# Editing a minibinder against SsrA-binding protein

The target is SsrA-binding protein from the Parcubacteria group.

Target sequence: MKEYATNPKANFDYEILETVEAGLVLKGYEVKSIKTGKVSIKGSYVKIINGIPELIGATISPYQPSNMPETYDPQQTRKLLMSKKQINVLVGLSHSQGLTLIPLKLYENHHRVKLLVGVAKGKKKHDKRRSIKKKDLARARQRGITED

Starting minibinder: DEPDEAERDALRLLKSMARRVGIDEEGVGEAFERLFPSEDGYVFLEGAMARAFELERAGSSDEEVAELLREILNAQ

Co-folded model of the target and the binder:
Amino acid sequence: MKEYATNPKANFDYEILETVEAGLVLKGYEVKSIKTGKVSIKGSYVKIINGIPELIGATISPYQPSNMPETYDPQQTRKLLMSKKQINVLVGLSHSQGLTLIPLKLYENHHRVKLLVGVAKGKKKHDKRRSIKKKDLARARQRGITED
Amino acid sequence: DEPDEAERDALRLLKSMARRVGIDEEGVGEAFERLFPSEDGYVFLEGAMARAFELERAGSSDEEVAELLREILNAQ
């Protein structure tokens, strides 16, 4: 199994609760770019809009720029393929918990380019609540130790 | 290589669409089998599967469905 791109910062910024494998709708020249390492998923994310999952903010740079359409946007939004079951699970989780969908890796499985998508709990909200709770818990422990 | 769950969902949807508009359902299945193992065929097919899901979610005219299916039947 070849890994073409990873997003290691995702584990620092988010708590990953589950993962889902998705197909990725690509042009032939994008497949060639990915297979030659001209791809980054850092800073990208997934949204499901009207039941359609999309990868936003990934960069697929031209392998040979002369072979690309003049209007090619390396950061264009790309459609994903997920089963109905996967989509229903992700929509339900997003609705109930405000979760974010974060690409973790782009890789080859069964001779196809696939994206591993993490169902992630955002640390911005959680960090603020954790930071406040950590401060409150630390104060409580200090008071308990001193028996104030 | 066998289709995954999303690809099986898409194939079922394409066949249902073919029945809906009276287009050759068996031919759609044969085109899927022909395109699926080919690298260039799969690139085309992946786009077609995504389009099928979009048409299902948005609601679709018979003409939009027929156009997609004819593209699949004519794909090399």

All structures and effects on binding described here come from computation, and none from experiment.

## Helix 1 and the salt bridges

The first design is D9E. In the binder's helix 1, D9 rests against target S83 and hydrogen-bonds to the backbone of target K84. With D9E, the binder is predicted to bind just like the starting design, which remains the template for further edits. E9 keeps both interactions and also leans on K84, while contacts with target L81 shift from binder E46 to A6. The site appears to accept either length of acid.

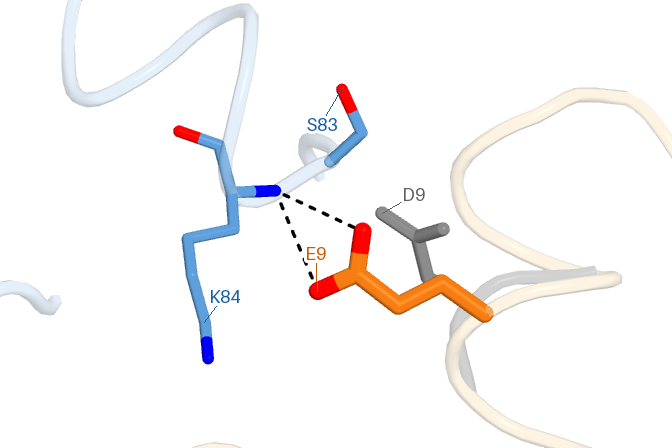
D9E beside target S83 and K84, with the old side chain in gray, the new one in orange and target residues in blue. Throughout, dashed lines are the polar contacts of just the one model drawn; a bond that most other predictions lack is treated as absent in the text.

Next is A6I, where the helix 1 alanine sits against target M82 and S83. The binder now binds less readily in the model. I6 touches target L81 instead, binder E5 leaves S83, and binder D9 loses its hydrogen bond to K84. The branched side chain probably holds the helix out of its close fit with this loop.

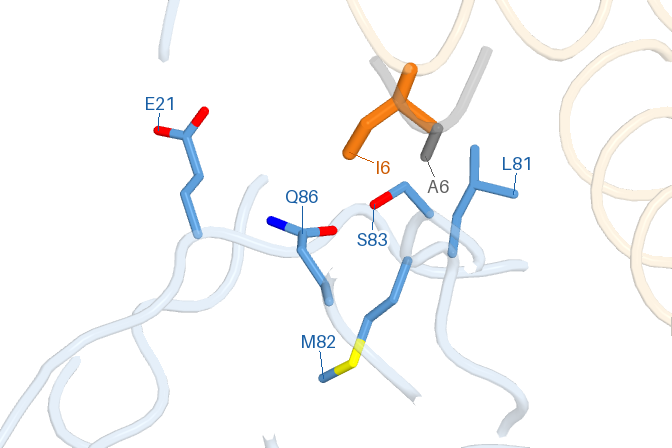
A6I with target E21, L81, M82, S83 and Q86.

E54W replaces a helix 3 glutamate that lies along target K79 and forms a salt bridge with it. Bearing this edit, the binder is predicted to bind far less strongly. The complex has no reliable modelled arrangement, so the new contacts are unknown. Lost charge pairing and the bulk of tryptophan are both plausible causes.

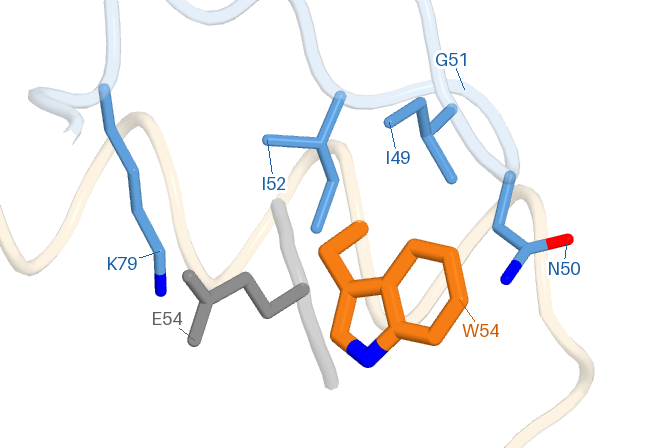
E54W with target I49, N50, G51, I52 and K79.

E56D shortens another helix 3 acid, which pairs with target K84. Here the edit lowers predicted binding. D56 still makes the salt bridge, so the contacts do not explain the drop. Aspartate's weaker preference for helices may contribute.

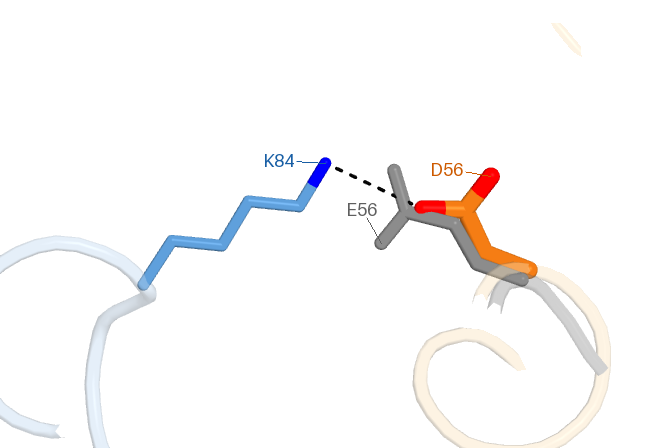
E56D beside target K84.

E7D makes the same shortening in helix 1, where E7 forms a salt bridge with target K114. The modelled binder holds the target far more loosely, and its placement becomes too uncertain to assign contacts. Since the charge is unchanged, glutamate's reach or its suitability for a helix may be what matters.

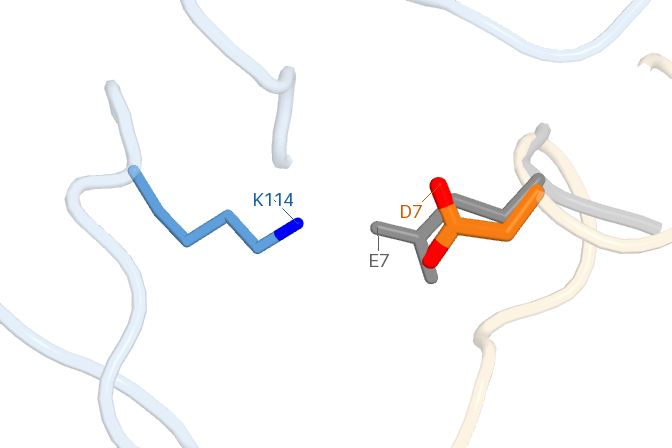
E7D laid onto the template's pose, beside target K114.

A6G removes the methyl group that meets target M82 and S83. The binder is now expected to bind far less readily. G6 only grazes those residues; elsewhere, binder Y42 gains a hydrogen bond to target K114 and binder E46 leaves target L81. Glycine likely gives up both a snug contact and helix stability. Taken with A6I, this suggests a space suited to alanine.

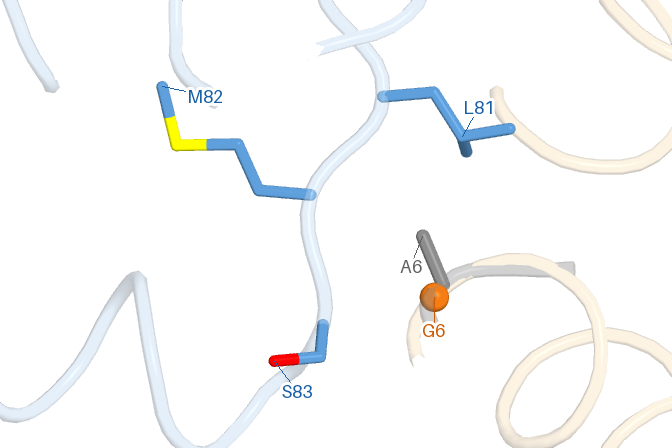
A6G with target L81, M82 and S83.

## Helices 2 and 3 along the target's strands

E46Q edits a helix 3 glutamate that hydrogen-bonds to the backbone of target L24 and touches target V25 and L81. Bearing this edit, the binder is predicted to bind more strongly, and E46Q becomes the template. Q46 keeps the hydrogen bond and the L81 contact but comes away from V25. A neutral side chain probably costs less to shield from water among these hydrophobic residues.

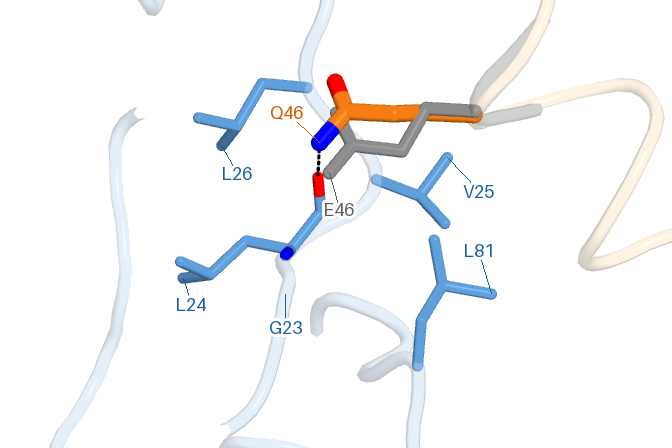
E46Q with target G23, L24, V25, L26 and L81.

F36H changes a helix 2 residue whose backbone hydrogen-bonds to target R112. Here the edit keeps predicted binding steady, and the template stays E46Q. H36 retains the bond, as a backbone interaction allows. Binder R57 loses a hydrogen bond that it makes to the backbone of target G51 in this template, at no evident cost.

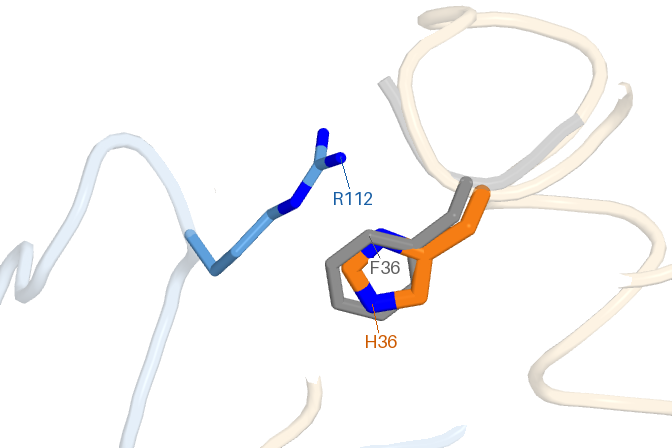
F36H beside target R112.

E39H replaces the helix 3 glutamate that forms a salt bridge with target K35. In the model, this binder holds the target about as tightly as the template does, and the edit is not kept. H39 rests on target V31 instead. Either the new contact offsets the lost ion pair, or that pair contributes little.

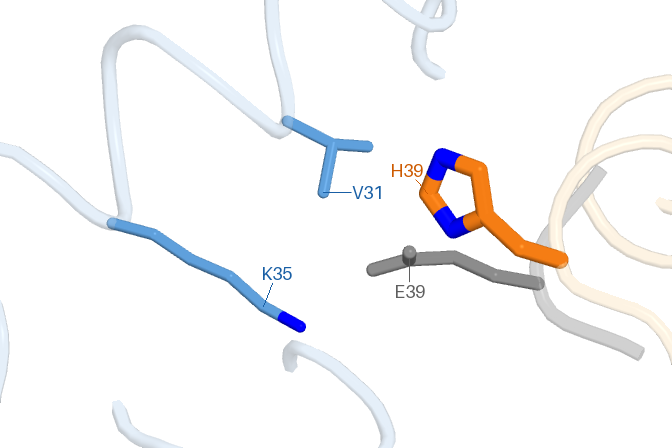
E39H with target V31 and K35.

F36Q puts a flexible polar side chain on the residue whose backbone meets target R112. The binder now binds less readily in the prediction. The backbone bond survives, but binder A6 loses target S83 and binder E7 loses its salt bridge to target K114. A ring at position 36, which phenylalanine and histidine both supply, may help keep helix 1 in position.

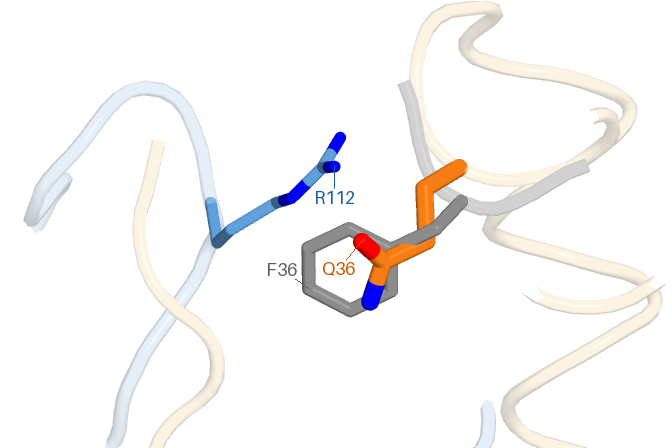
F36Q beside target R112.

## Contacts at target S83, R112 and V25

E5A trims the helix 1 glutamate that lies against target S83. Bearing this edit, the binder is expected to bind less strongly. A5 hardly reaches S83, and binder R57 loses contact with target I52. Alanine suits a helix well, so the loss more likely reflects the missing length or charge.

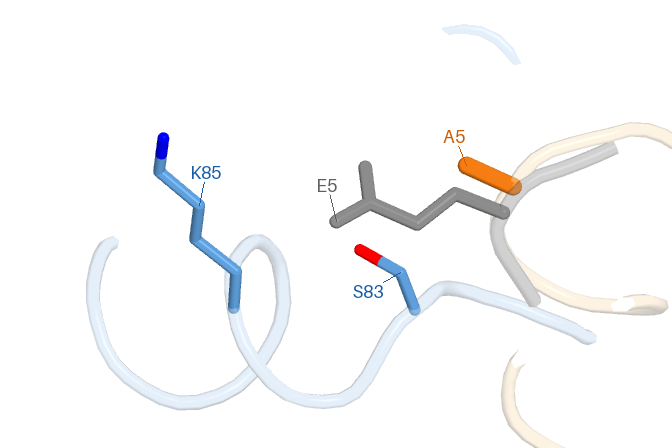
E5A with target S83 and K85.

F36Y adds a hydroxyl to the ring of the residue that bonds through its backbone to target R112. Here the edit leaves computed binding steady, so it is not adopted. The backbone bond holds, and binder R57 again lets go of target G51. The result fits the idea that several kinds of ring can serve here.

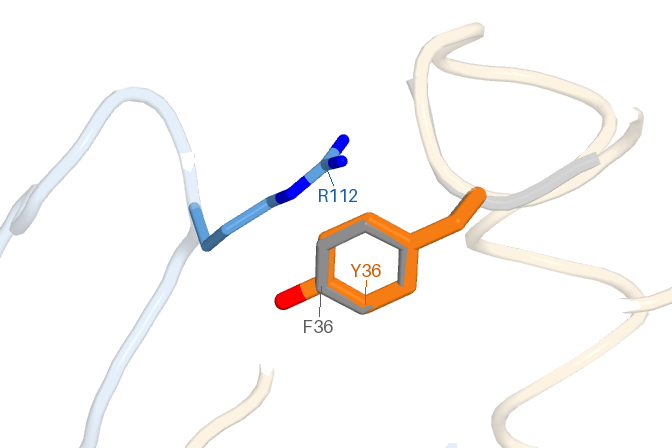
F36Y beside target R112.

G47D adds an acid in helix 3, where glycine only brushes target V25. The binder is predicted to bind just like the template, which is unchanged. D47 is as marginal a neighbor of V25 as glycine is, suggesting that this position contributes little to the interface.

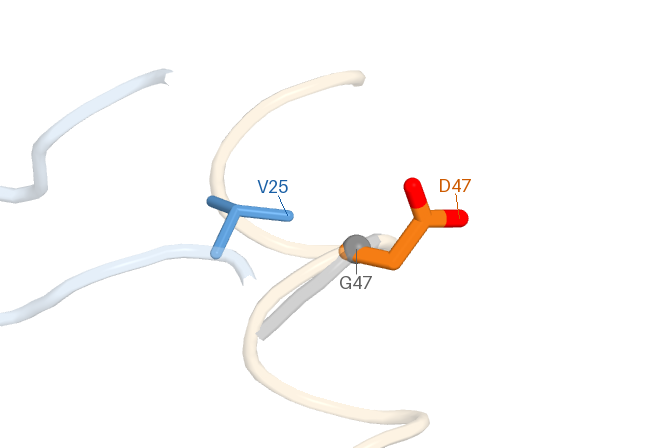
G47D beside target V25.

E5N replaces the glutamate against target S83 with a shorter, neutral amide. The modelled binder now binds far less readily. N5 makes no consistent contact with the target. Binder D4 moves away from target E21 and its salt-bridge partner K114, and binder D9 loses its bond to target K84, although binder A6 picks up target L81. Like alanine, asparagine lacks glutamate's reach and charge. It also favors helices less, which may explain the wider disturbance.

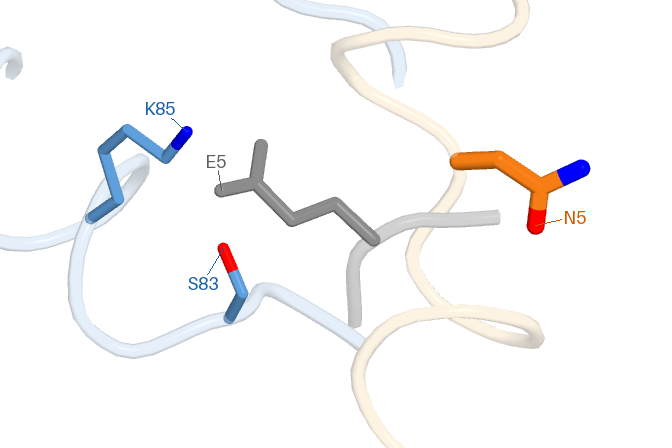
E5N with target S83 and K85.

## Helix 3 and the R112 contact

Q46A cuts back the template's glutamine, which hydrogen-bonds to the backbone of target L24 and touches target L81. Bearing this edit, the binder is predicted to bind more strongly, and it becomes the new template. A46 gives up both interactions and nestles against target V25, while binder R57 trades its bond to target G51 for one to the backbone of N50. Predicted binding rises from glutamate to glutamine to alanine, suggesting that a small nonpolar group suits this patch better than a polar one, even one that makes a hydrogen bond.

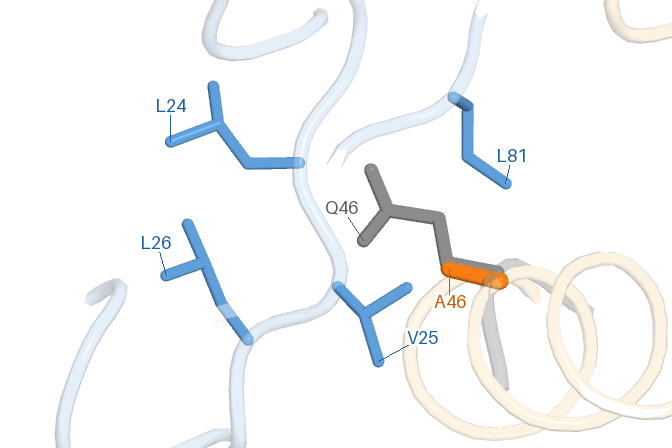
Q46A with target L24, V25, L26 and L81.

R57I replaces the helix 3 arginine that now bonds to the backbone of target N50. Here the edit keeps predicted binding steady, and the template retains arginine. I57 lies against target G51 and I52, so nonpolar contact may be making up for the hydrogen bond.

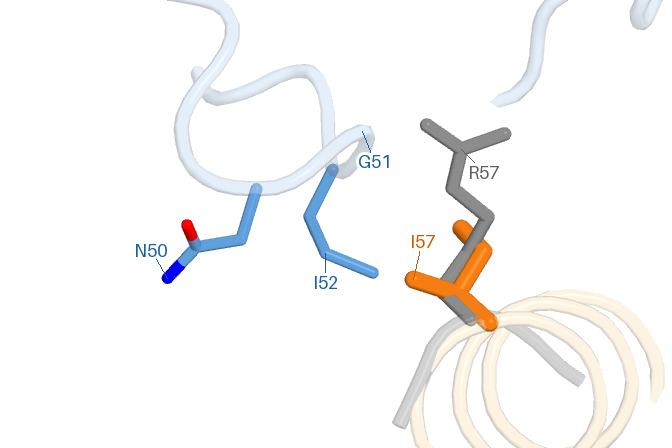
R57I with target N50, G51 and I52.

R57L swaps the same arginine, with its bond to target N50, for leucine. This binder is also expected to bind about as tightly as the template, and it is not carried forward. L57 meets target G51 and I52 just as isoleucine does. Neither the charge nor the branching of the side chain seems decisive here.

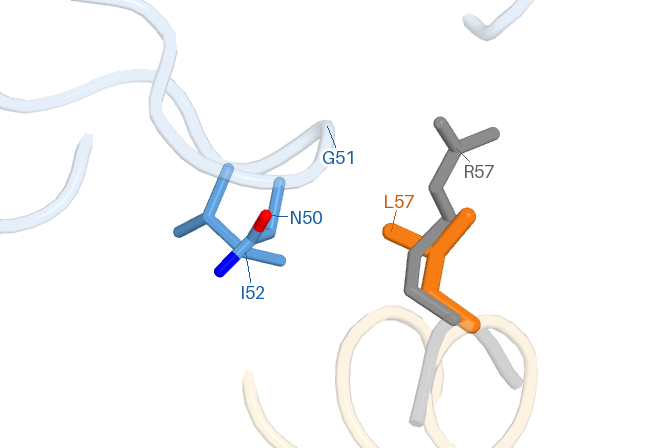
R57L with target N50, G51 and I52.

F36Q is now made on the A46 template, where F36 rests against target R112 as well as bonding to it through the backbone. The binder binds less readily in the model. Q36 keeps only the backbone bond, binder D4 moves away from target E21, and the salt bridge between binder E7 and target K114 breaks again. Its loss on both templates supports an indirect role for the ring in positioning helix 1.

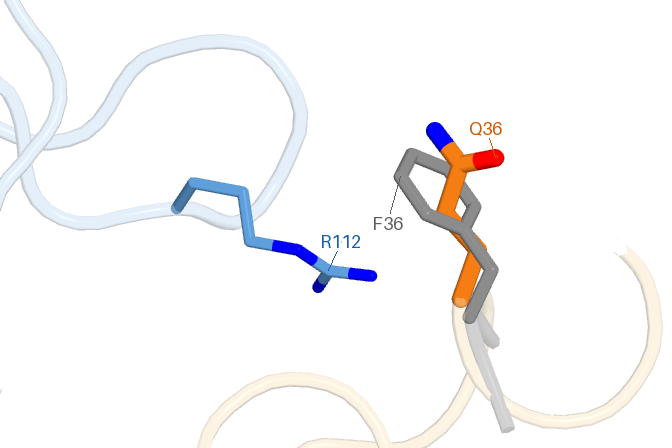
F36Q on the A46 template, beside target R112.

F36Y is made on the same template, replacing the phenylalanine that both touches and bonds to target R112. Bearing this edit, the binder has essentially unchanged predicted strength, and phenylalanine stays. Y36 preserves both interactions. An aromatic face is a good partner for arginine, and the hydroxyl appears to add nothing.

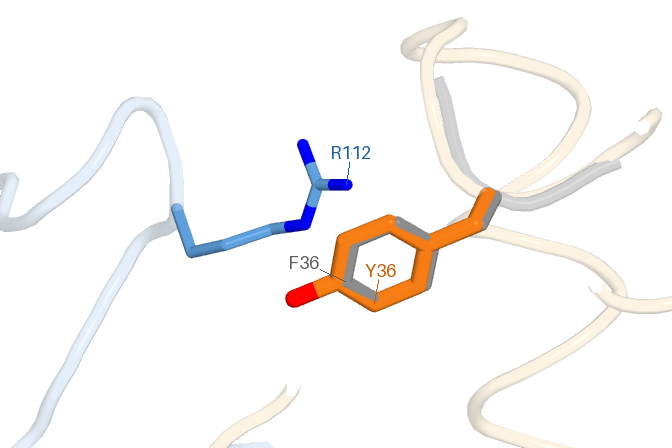
F36Y on the A46 template, beside target R112.

## What the target asks of a binder

The best design differs from the start only by E46A, reached by way of E46Q. It is predicted to bind far better than the starting design, and its interface is modelled with confidence.

Best design: DEPDEAERDALRLLKSMARRVGIDEEGVGEAFERLFPSEDGYVFLAGAMARAFELERAGSSDEEVAELLREILNAQ

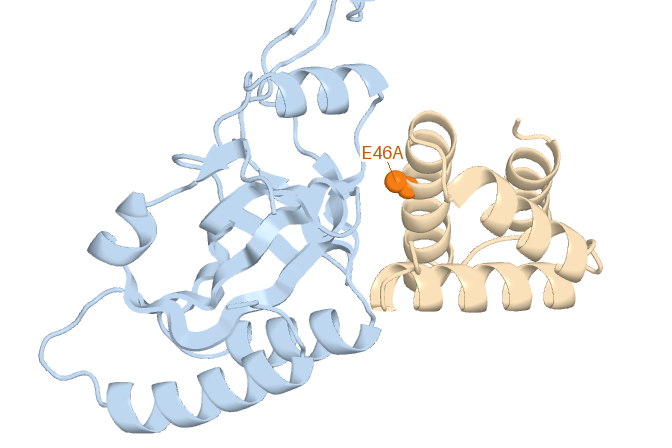
The whole complex, with the target in pale blue, the binder in pale orange and the side chain changed by E46A as orange spheres.

The predictions favor a small nonpolar residue at binder position 46, against target V25, over an acid or an amide. Nearby, binder M49 and F53 cover target L81, V43 meets target K27 and G28, and Y42 lies against target R112. These contacts appear in both the starting and best designs, but no edit tests them.

In helix 1, the predictions favor alanine at position 6 against target M82 and S83, with both isoleucine and glycine faring worse. They favor glutamate at position 5 beside target S83 and at position 7 opposite target K114, while position 9 takes either acid. In helix 2, position 36 does best with an aromatic ring near target R112, whether phenylalanine, tyrosine or histidine.

In helix 3, glutamate is favored over tryptophan at position 54, facing target K79. It is also favored over aspartate at position 56, although the salt bridge to target K84 is not evident in the best design. Binder positions 39, 47 and 57 tolerate the edits tried without gaining from them. The changes to avoid, by these predictions, are shortening the glutamates at 5, 7 and 56, placing a bulky ring at 54, altering the size of residue 6 and removing the ring at 36.